The target is a TerB family tellurite resistance protein from a Pseudomonadales bacterium.

Target sequence: MDFEQFFNIYIKPRSSGQLNRDGIEFRYTAASILIACSKADLDEHPEELKMIRQILADTFGVPDGVSDRLLEVGETASDDEYLKQITTFVNNQFSHEDKQFLLEKLWMVALADNKIDKLEEDFIRQVAEKINLGSMDIISARSAAENQFR

Starting minibinder: MSDAEKVLRIVEVFLKMSSAKASRLLEEAEARGASPEYIRALRKLLRAIRRAERYIESYRRSRGREERLKYLKYIARAMASVVERIDIVDELS

Predicted complex (target, then binder):
Amino acid sequence: MDFEQFFNIYIKPRSSGQLNRDGIEFRYTAASILIACSKADLDEHPEELKMIRQILADTFGVPDGVSDRLLEVGETASDDEYLKQITTFVNNQFSHEDKQFLLEKLWMVALADNKIDKLEEDFIRQVAEKINLGSMDIISARSAAENQFR
Amino acid sequence: MSDAEKVLRIVEVFLKMSSAKASRLLEEAEARGASPEYIRALRKLLRAIRRAERYIESYRRSRGREERLKYLKYIARAMASVVERIDIVDELS
């Protein structure tokens, strides 16, 4: 099952074209991107990586039945292939404004304090480039996320 | 930074935002005399959030793979509880 099939079955049936920004569509898509970008560390065992990915799915409110399927899709595809499936789907199905909101959700990662780690900024920039957003979009999404963090 | 730590920073941001919102809602609910069930749900949510935060602190102090895996399991269970309690609060709002 590829990401588009997963999205249409478990997240948003094709009968509706509208995306609810407070709904599961953005939470589950953000979770999928973060899971696809997660990688085994030299010090992390496969069981630890699976638990980390489960924590991420839980945090975004992905139900156990759906999270099991989401983790299976990520395990069967290479991380690069899975991320490409997700970003291609986002490019085809999300409006520019919806992509900006998705990027805003991803900025949650970077808002630990007033300083942004270069690695976190590089991650967000890489995702933004893959979903065809530019530097002004990145700046706007960061500002919006900072306002919600207050 | 390890992948575990990156994910835990995401979780901490989520917990901080959820705690701030739940605290504000609790103050408002107490001020207007909202139902005891709603106020109780908010207090339970805040306790669940604090528990998740404590497990993350414990994970960072852990030594070796066995302890790390133990606290990751506790964090996962705690986050499922936090999200469930958010849903309960939303249903009662």
């Amino acid at each position: 099952m590829d990401f588009e099939q997963f999205f249409n079955i478990y997240i948003k049936p094709r009968s509706s074209g509208q995306l609810n920004r407070d709904g599961i569509e953005f939470r589950y898509t953000a979770a999928s991107i973060l899971i696809a970008c997660s990688k085994a560390d030299l010090d992390e065992h496969p069981e630890e990586l699976k638990m980390i990915r489960q924590i991420l799915a839980d945090t975004f409110g992905v139900p156990d039945g759906v999270s099991d399927r989401l983790l299976e899709v990520g395990e069967t595809a290479s991380d690069d292939e899975y991320l490409k499936q997700i970003t291609t789907f986002v490019n085809n199905q999300f409006s520019h404004e919806d992509k900006q909101f998705l990027l805003e959700k991803l900025w949650m990662v970077a808002l630990a304090d007033n300083k942004i780690d270069k690695l976190e900024e590089d991650f967000i920039r890489q995702v933004a480039e893959k979903i065809n957003l530019g530097s002004m979009d990145i700046i706007s999404a960061r500002s919006a996320a900072e306002n919600q963090f207050r | 930074m390890s992948d575990a730590e990156k994910v835990l920073r995401i979780v901490e941001v989520f917990l901080k935002m959820s705690s701030a919102k739940a605290s504000r809602l609790l103050e408002e609910a107490e001020a207007r005399g909202a139902s005891p069930e709603y106020i109780r749900a908010l207090r339970k949510l805040l306790r669940a959030i604090r528990r998740a935060e404590r497990y993350i602190e414990s994970y960072r102090r852990s030594r070796g793979r066995e302890e790390r895996l133990k606290y990751l399991k506790y964090i996962a269970r705690a986050m499922a509880s936090v999200v469930e309690r958010i849903d309960i609060v939303d249903e009662l709002s």

All structures and binding outcomes described here were computed, not measured.

## Step 1: R68Y

R68, on binder helix 3, formed a salt bridge with target E48. Replacing it with tyrosine lowered predicted affinity, so the starting design remained the current lead. The variant could not be placed reliably on the target, but a neutral ring cannot keep a charge pair, which probably explains the loss.

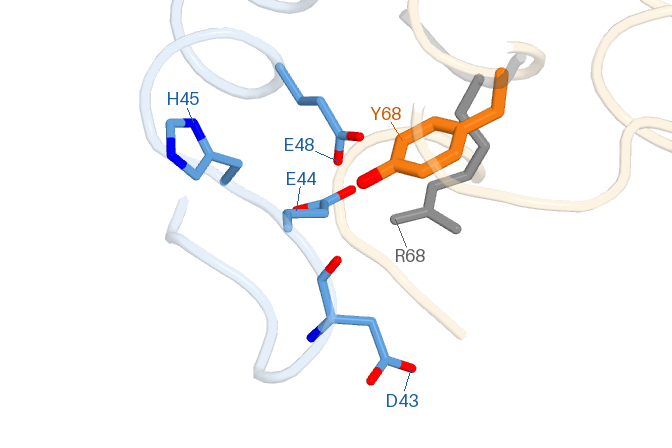
R68Y overlaid on the earlier pose, with the old side chain gray, the new one orange, and target D43, E44, H45 and E48 blue. Only one of the repeated predictions is pictured each time, with dashes for its possible hydrogen bonds; the discussion ignores those that don't recur across predictions.

## Step 2: A4K+L72F+A80W

On binder helix 1, A4 touched target I52 and made a backbone hydrogen bond to target E44. On helix 3, L72 lay against target E48, M51, I52 and I55, while A80 grazed target D58. The calculation strongly disfavored the combination, and it was dropped. No dependable structure emerged. All three substitutions added bulk, so crowding is plausible, though none can be blamed individually.

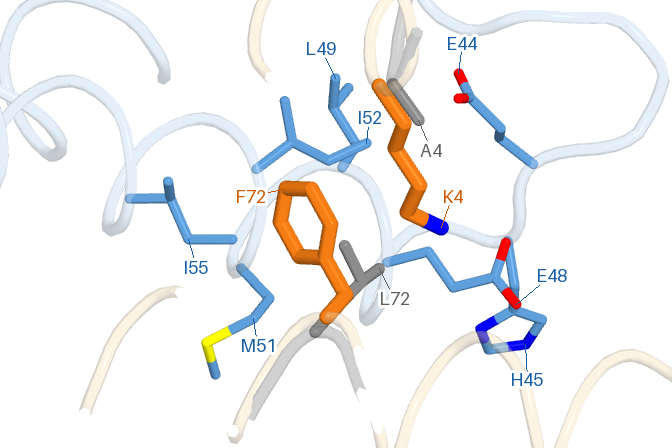
L72F and A4K overlaid on the earlier pose, with target E44, H45, E48, L49, M51, I52 and I55.

## Step 3: L69F

Binder L69, on helix 3, rested against target E47 and E48. Phenylalanine there was expected to hurt binding, and leucine stayed. The new contacts were uncertain, but a large, rigid ring may fit poorly beside these glutamates.

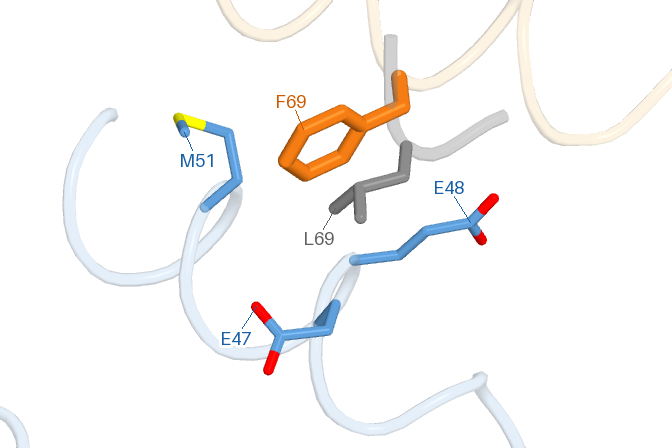
L69F beside target E47, E48 and M51.

## Step 4: M1H+K73W+I75M

The binder's terminal M1 brushed target D117 and E120, while K73 and I75 on helix 3 touched target M51 and I55, respectively. Predicted affinity fell sharply, and the set was discarded. With three substitutions and no trustworthy pose, the cause remained unclear.

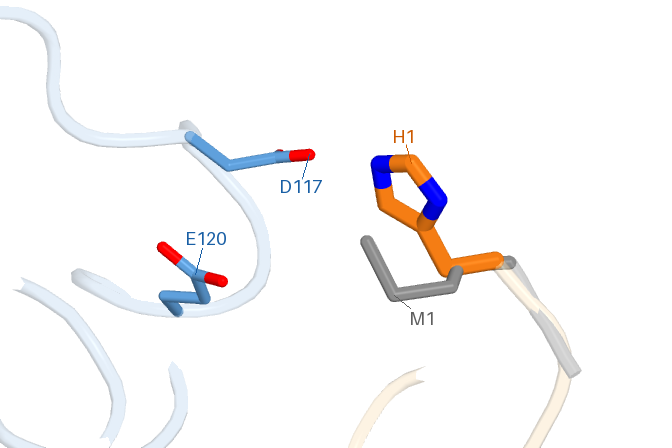
M1H overlaid on the earlier pose, near target D117 and E120.

## Step 5: I10F

I10, on binder helix 1, sat in a hydrophobic patch formed by target L34, L56 and V109. The calculation favored phenylalanine, and this variant became the current lead. F10 kept target L56 and V109, gave up L34, and reached T59 and F60. The patch apparently had room for a larger nonpolar side chain, and target F60 offered an aromatic partner.

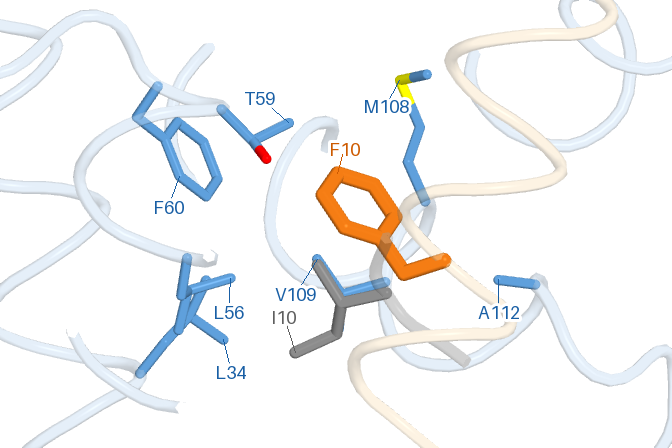
I10F among target L34, L56, T59, F60, M108, V109 and A112.

## Step 6: A4S+R68L+V83A

In the current lead, binder A4 touched target I52. On helix 3, R68 paired with target E48 and V83 met target T59. Together the substitutions were expected to hurt greatly, and none was kept. The binding geometry was unresolved. Losing the charge at binder position 68 may have contributed, as in step 1, but the other two substitutions also reduced nonpolar character at the interface.

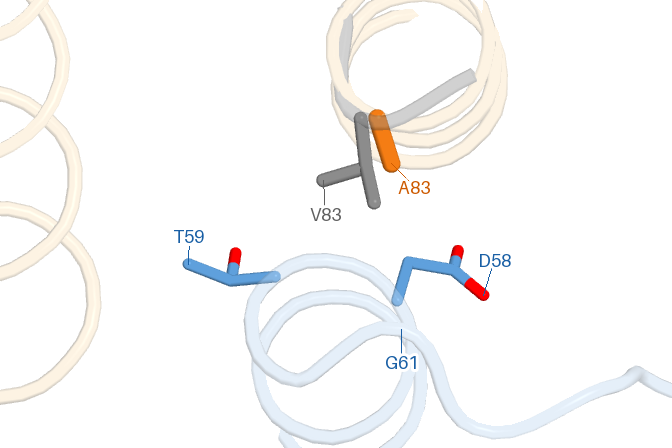
V83A overlaid on the earlier pose, with target D58, T59 and G61.

## Step 7: L69V

Binder L69 still leaned on target E47 and E48. With valine, predicted affinity was much lower, so the current lead stood. No reliable pose showed why. Valine has a shorter reach and suits helices less well than leucine, either of which could have mattered in this particular sequence.

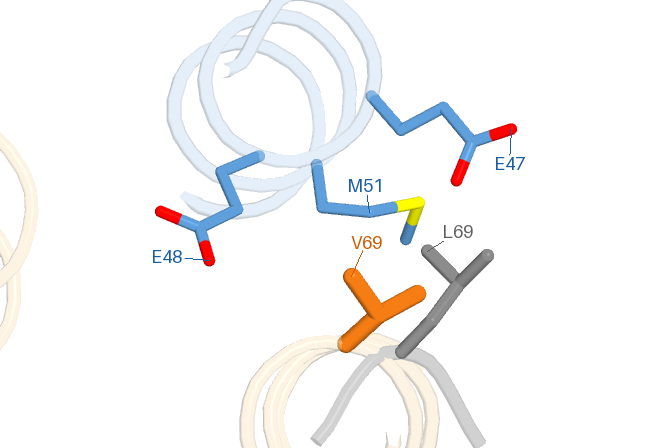
L69V beside target E47, E48 and M51.

## Step 8: V7L

V7, on binder helix 1, contacted target I52 and L56. Leucine was disfavored by the calculation and was not carried forward.

L7 kept both partners and added target L34 and R53, but the binder shifted. Its A4 moved from target I52 to L49, its R9 gained a salt bridge with target D113, and its V11 reached target L56. Meanwhile, binder F10 lost target T59, and binder R65 lost target H45. The longer side chain may have pushed the helices into a poorer overall fit, a reminder that new contacts can come at a cost elsewhere.

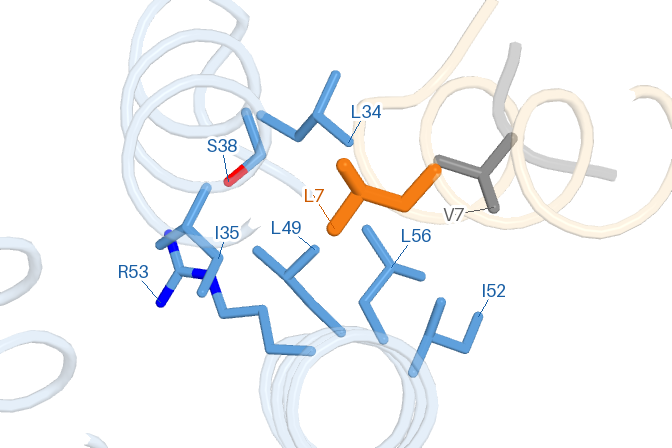
V7L among target L34, I35, S38, L49, I52, R53 and L56.

## Step 9: S2G+A4R+A76E

S2, in the binder's opening loop, skimmed target D41, and binder A4 sat against target I52. A76 on helix 3 lightly touched target M51, Q54, I55 and D58. The variant had far lower predicted affinity and was set aside. Its contacts could not be assigned. Arginine may have been too large, or glutamate repelled by target D58, but the effects cannot be separated.

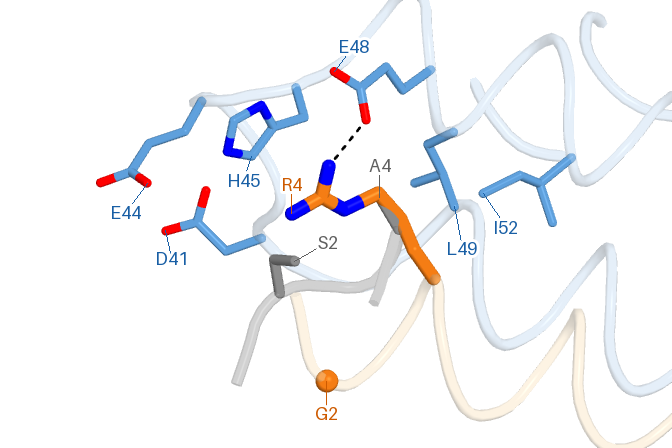
A4R and S2G with target D41, E44, H45, E48, L49 and I52.

## Step 10: L8Y+M17I+L72K

On binder helix 1, L8 just reached target I55, and M17 lay against target M108 and F149. Binder L72 covered target E48, M51, I52 and I55. This set was heavily disfavored by the calculation, leaving the current lead unchanged. There was no credible pose to inspect. Placing a charged lysine against a largely hydrophobic surface is one possible cause, although it was not tested alone.

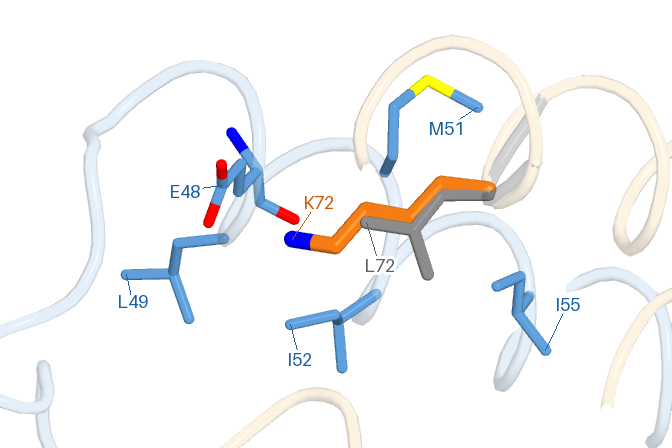
L72K overlaid on the earlier pose, with target E48, L49, M51, I52 and I55.

## Step 11: K6I

K6, on binder helix 1, made a salt bridge with target E120. Isoleucine was expected to hurt binding severely, so lysine was retained. Although the variant's placement was uncertain, the simplest reading is that this acidic part of the target needs a positive partner.

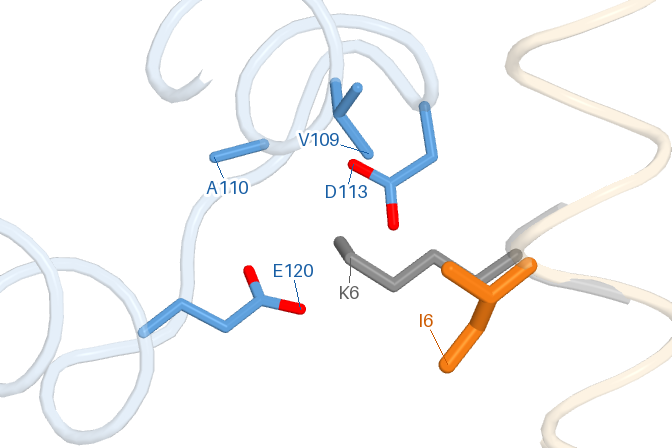
K6I overlaid on the earlier pose, with target V109, A110, D113 and E120.

## Step 12: R9H

One helical turn along, binder R9 rested against target D113. Predicted affinity dropped steeply with histidine, and the substitution was rejected. No clear binding mode was found. Histidine is shorter than arginine and mostly neutral, so it probably complemented the aspartate less well.

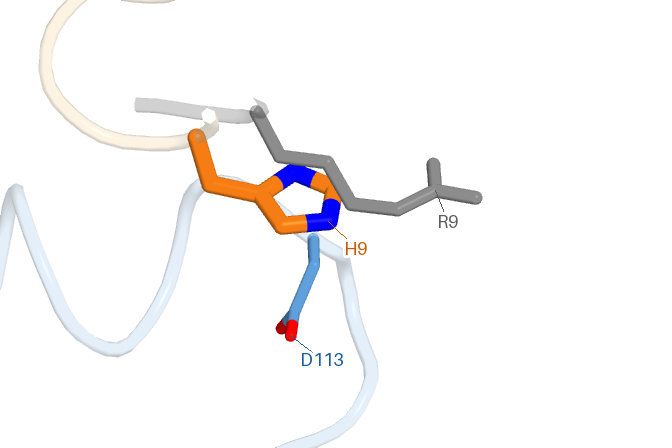
R9H beside target D113.

## Step 13: L45H

L45, on binder helix 2, had no consistent contact with the target. Histidine raised predicted affinity and joined I10F in the current lead. Binder H45 also made no lasting contact, so the interface does not explain the gain. An indirect effect on the binder's helices is possible.

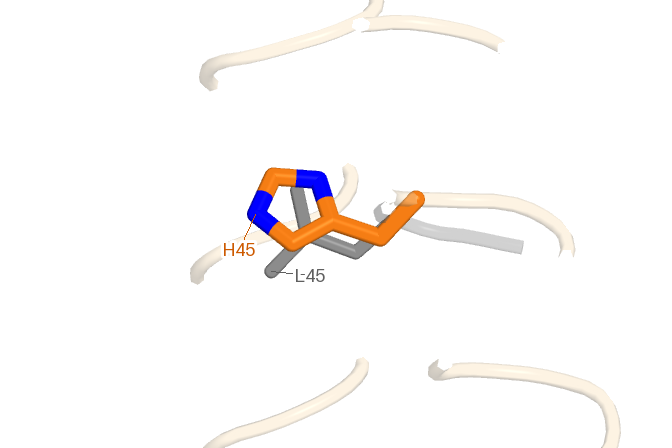
L45H, with no target residue close enough to be drawn.

## Step 14: K6I

In the updated lead, binder K6 both lay against target E120 and formed a salt bridge with it. The calculation strongly disfavored isoleucine, and K6 stayed. Again the pose was unresolved, but the same result in two backgrounds supports the inference that this charge pair matters.

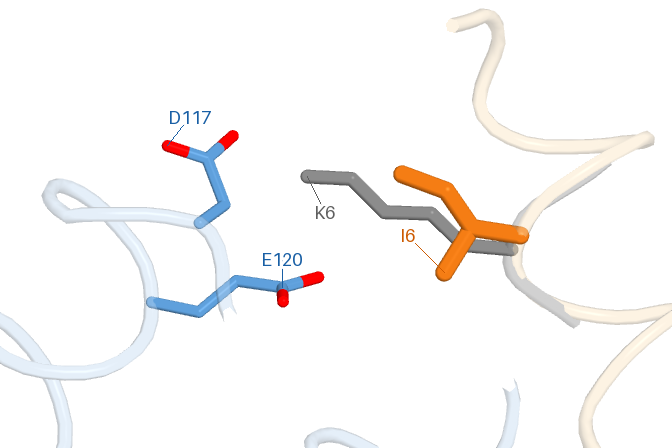
K6I overlaid on the earlier pose, with target D117 and E120.

## Step 15: R65E+I75V+V83I

All three positions lay on binder helix 3. R65 skirted the target stretch from E44 to E48, I75 touched target I55, and V83 touched target T59. Predicted affinity was far lower, and the current lead was kept. The new contacts could not be established. A glutamate near target E44, E47 and E48 might be repelled, though the two changes in side-chain shape could also have contributed.

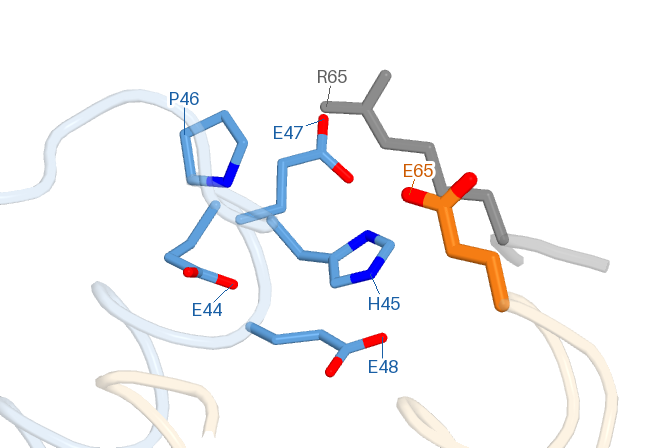
R65E with target E44, H45, P46, E47 and E48.

## Step 16: D3L+R47E+L69V

D3, at the start of binder helix 1, made only glancing contact with target S38, K39 and I52. R47 on helix 2 had no stable target partner, and L69 on helix 3 met target E47 and E48. The combination was expected to help, and all three substitutions entered the current lead.

L3 nestled against target A40, L42, I52 and L71, with backbone hydrogen bonds to target D41 and E44. Binder E47 still lacked a steady partner, and V69 kept leucine's contacts. The pose shifted, giving binder S2 and A4 hydrogen bonds to target E44, while binder F10 lost target L56 and T59 and binder V13 lost target A112.

Exchanging an aspartate for a leucine beside nonpolar target residues is an appealing explanation, but D3L was never tested alone. L69V had been strongly disfavored by itself in step 7, so its cost was either outweighed here or dependent on context.

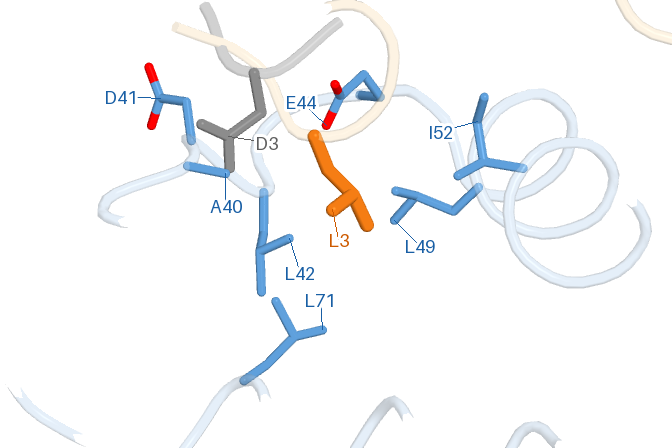
D3L among target A40, D41, L42, E44, L49, I52 and L71.

## The best design and what the predictions favor

The best design came from step 16 and carried D3L+I10F+L45H+R47E+L69V. Its predicted affinity was far higher than that of the starting design, and its interface was modelled with confidence.

Final sequence: MSLAEKVLRFVEVFLKMSSAKASRLLEEAEARGASPEYIRALRKHLEAIRRAERYIESYRRSRGREERVKYLKYIARAMASVVERIDIVDELS

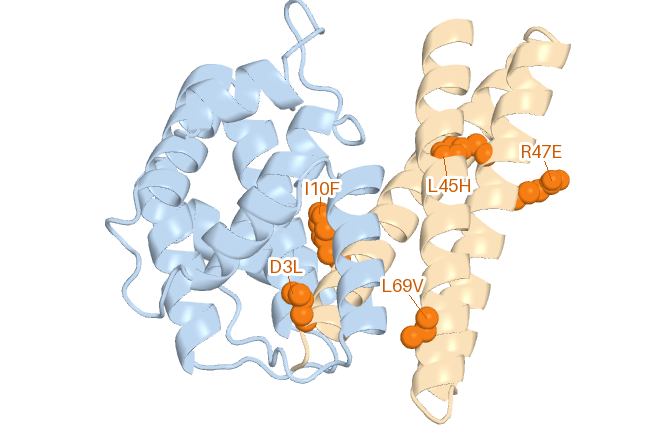
The whole final complex, with the target pale blue, the binder pale orange, and side chains that differ from the start as orange spheres.

The predictions favor a binder that presents a hydrophobic face on helices 1 and 3. On helix 1, the clearest preference is for an aromatic ring at position 10, which in the final model met target A30, A31, L34, F60 and V109. Leucine at binder position 3 fits the nonpolar site around target L42 and I52, while position 7 favors valine over the larger leucine. On helix 3, L72 covers target M51 and I52, and M79 and V83 meet target T59. Keeping binder A4 and A76 small and L72 aliphatic looks prudent, although that evidence comes only from combined substitutions.

Around this face, the predictions favor positive side chains opposite the target's acids: binder K6 with target E120, binder R9 with target D113, and binder R68 with target E48. Replacing any one of them alone lowered predicted affinity. The changes to avoid are therefore removing those charges and adding bulk at binder positions 7 or 69, and, less certainly, putting charge on the hydrophobic face or acidic side chains beside the target's own.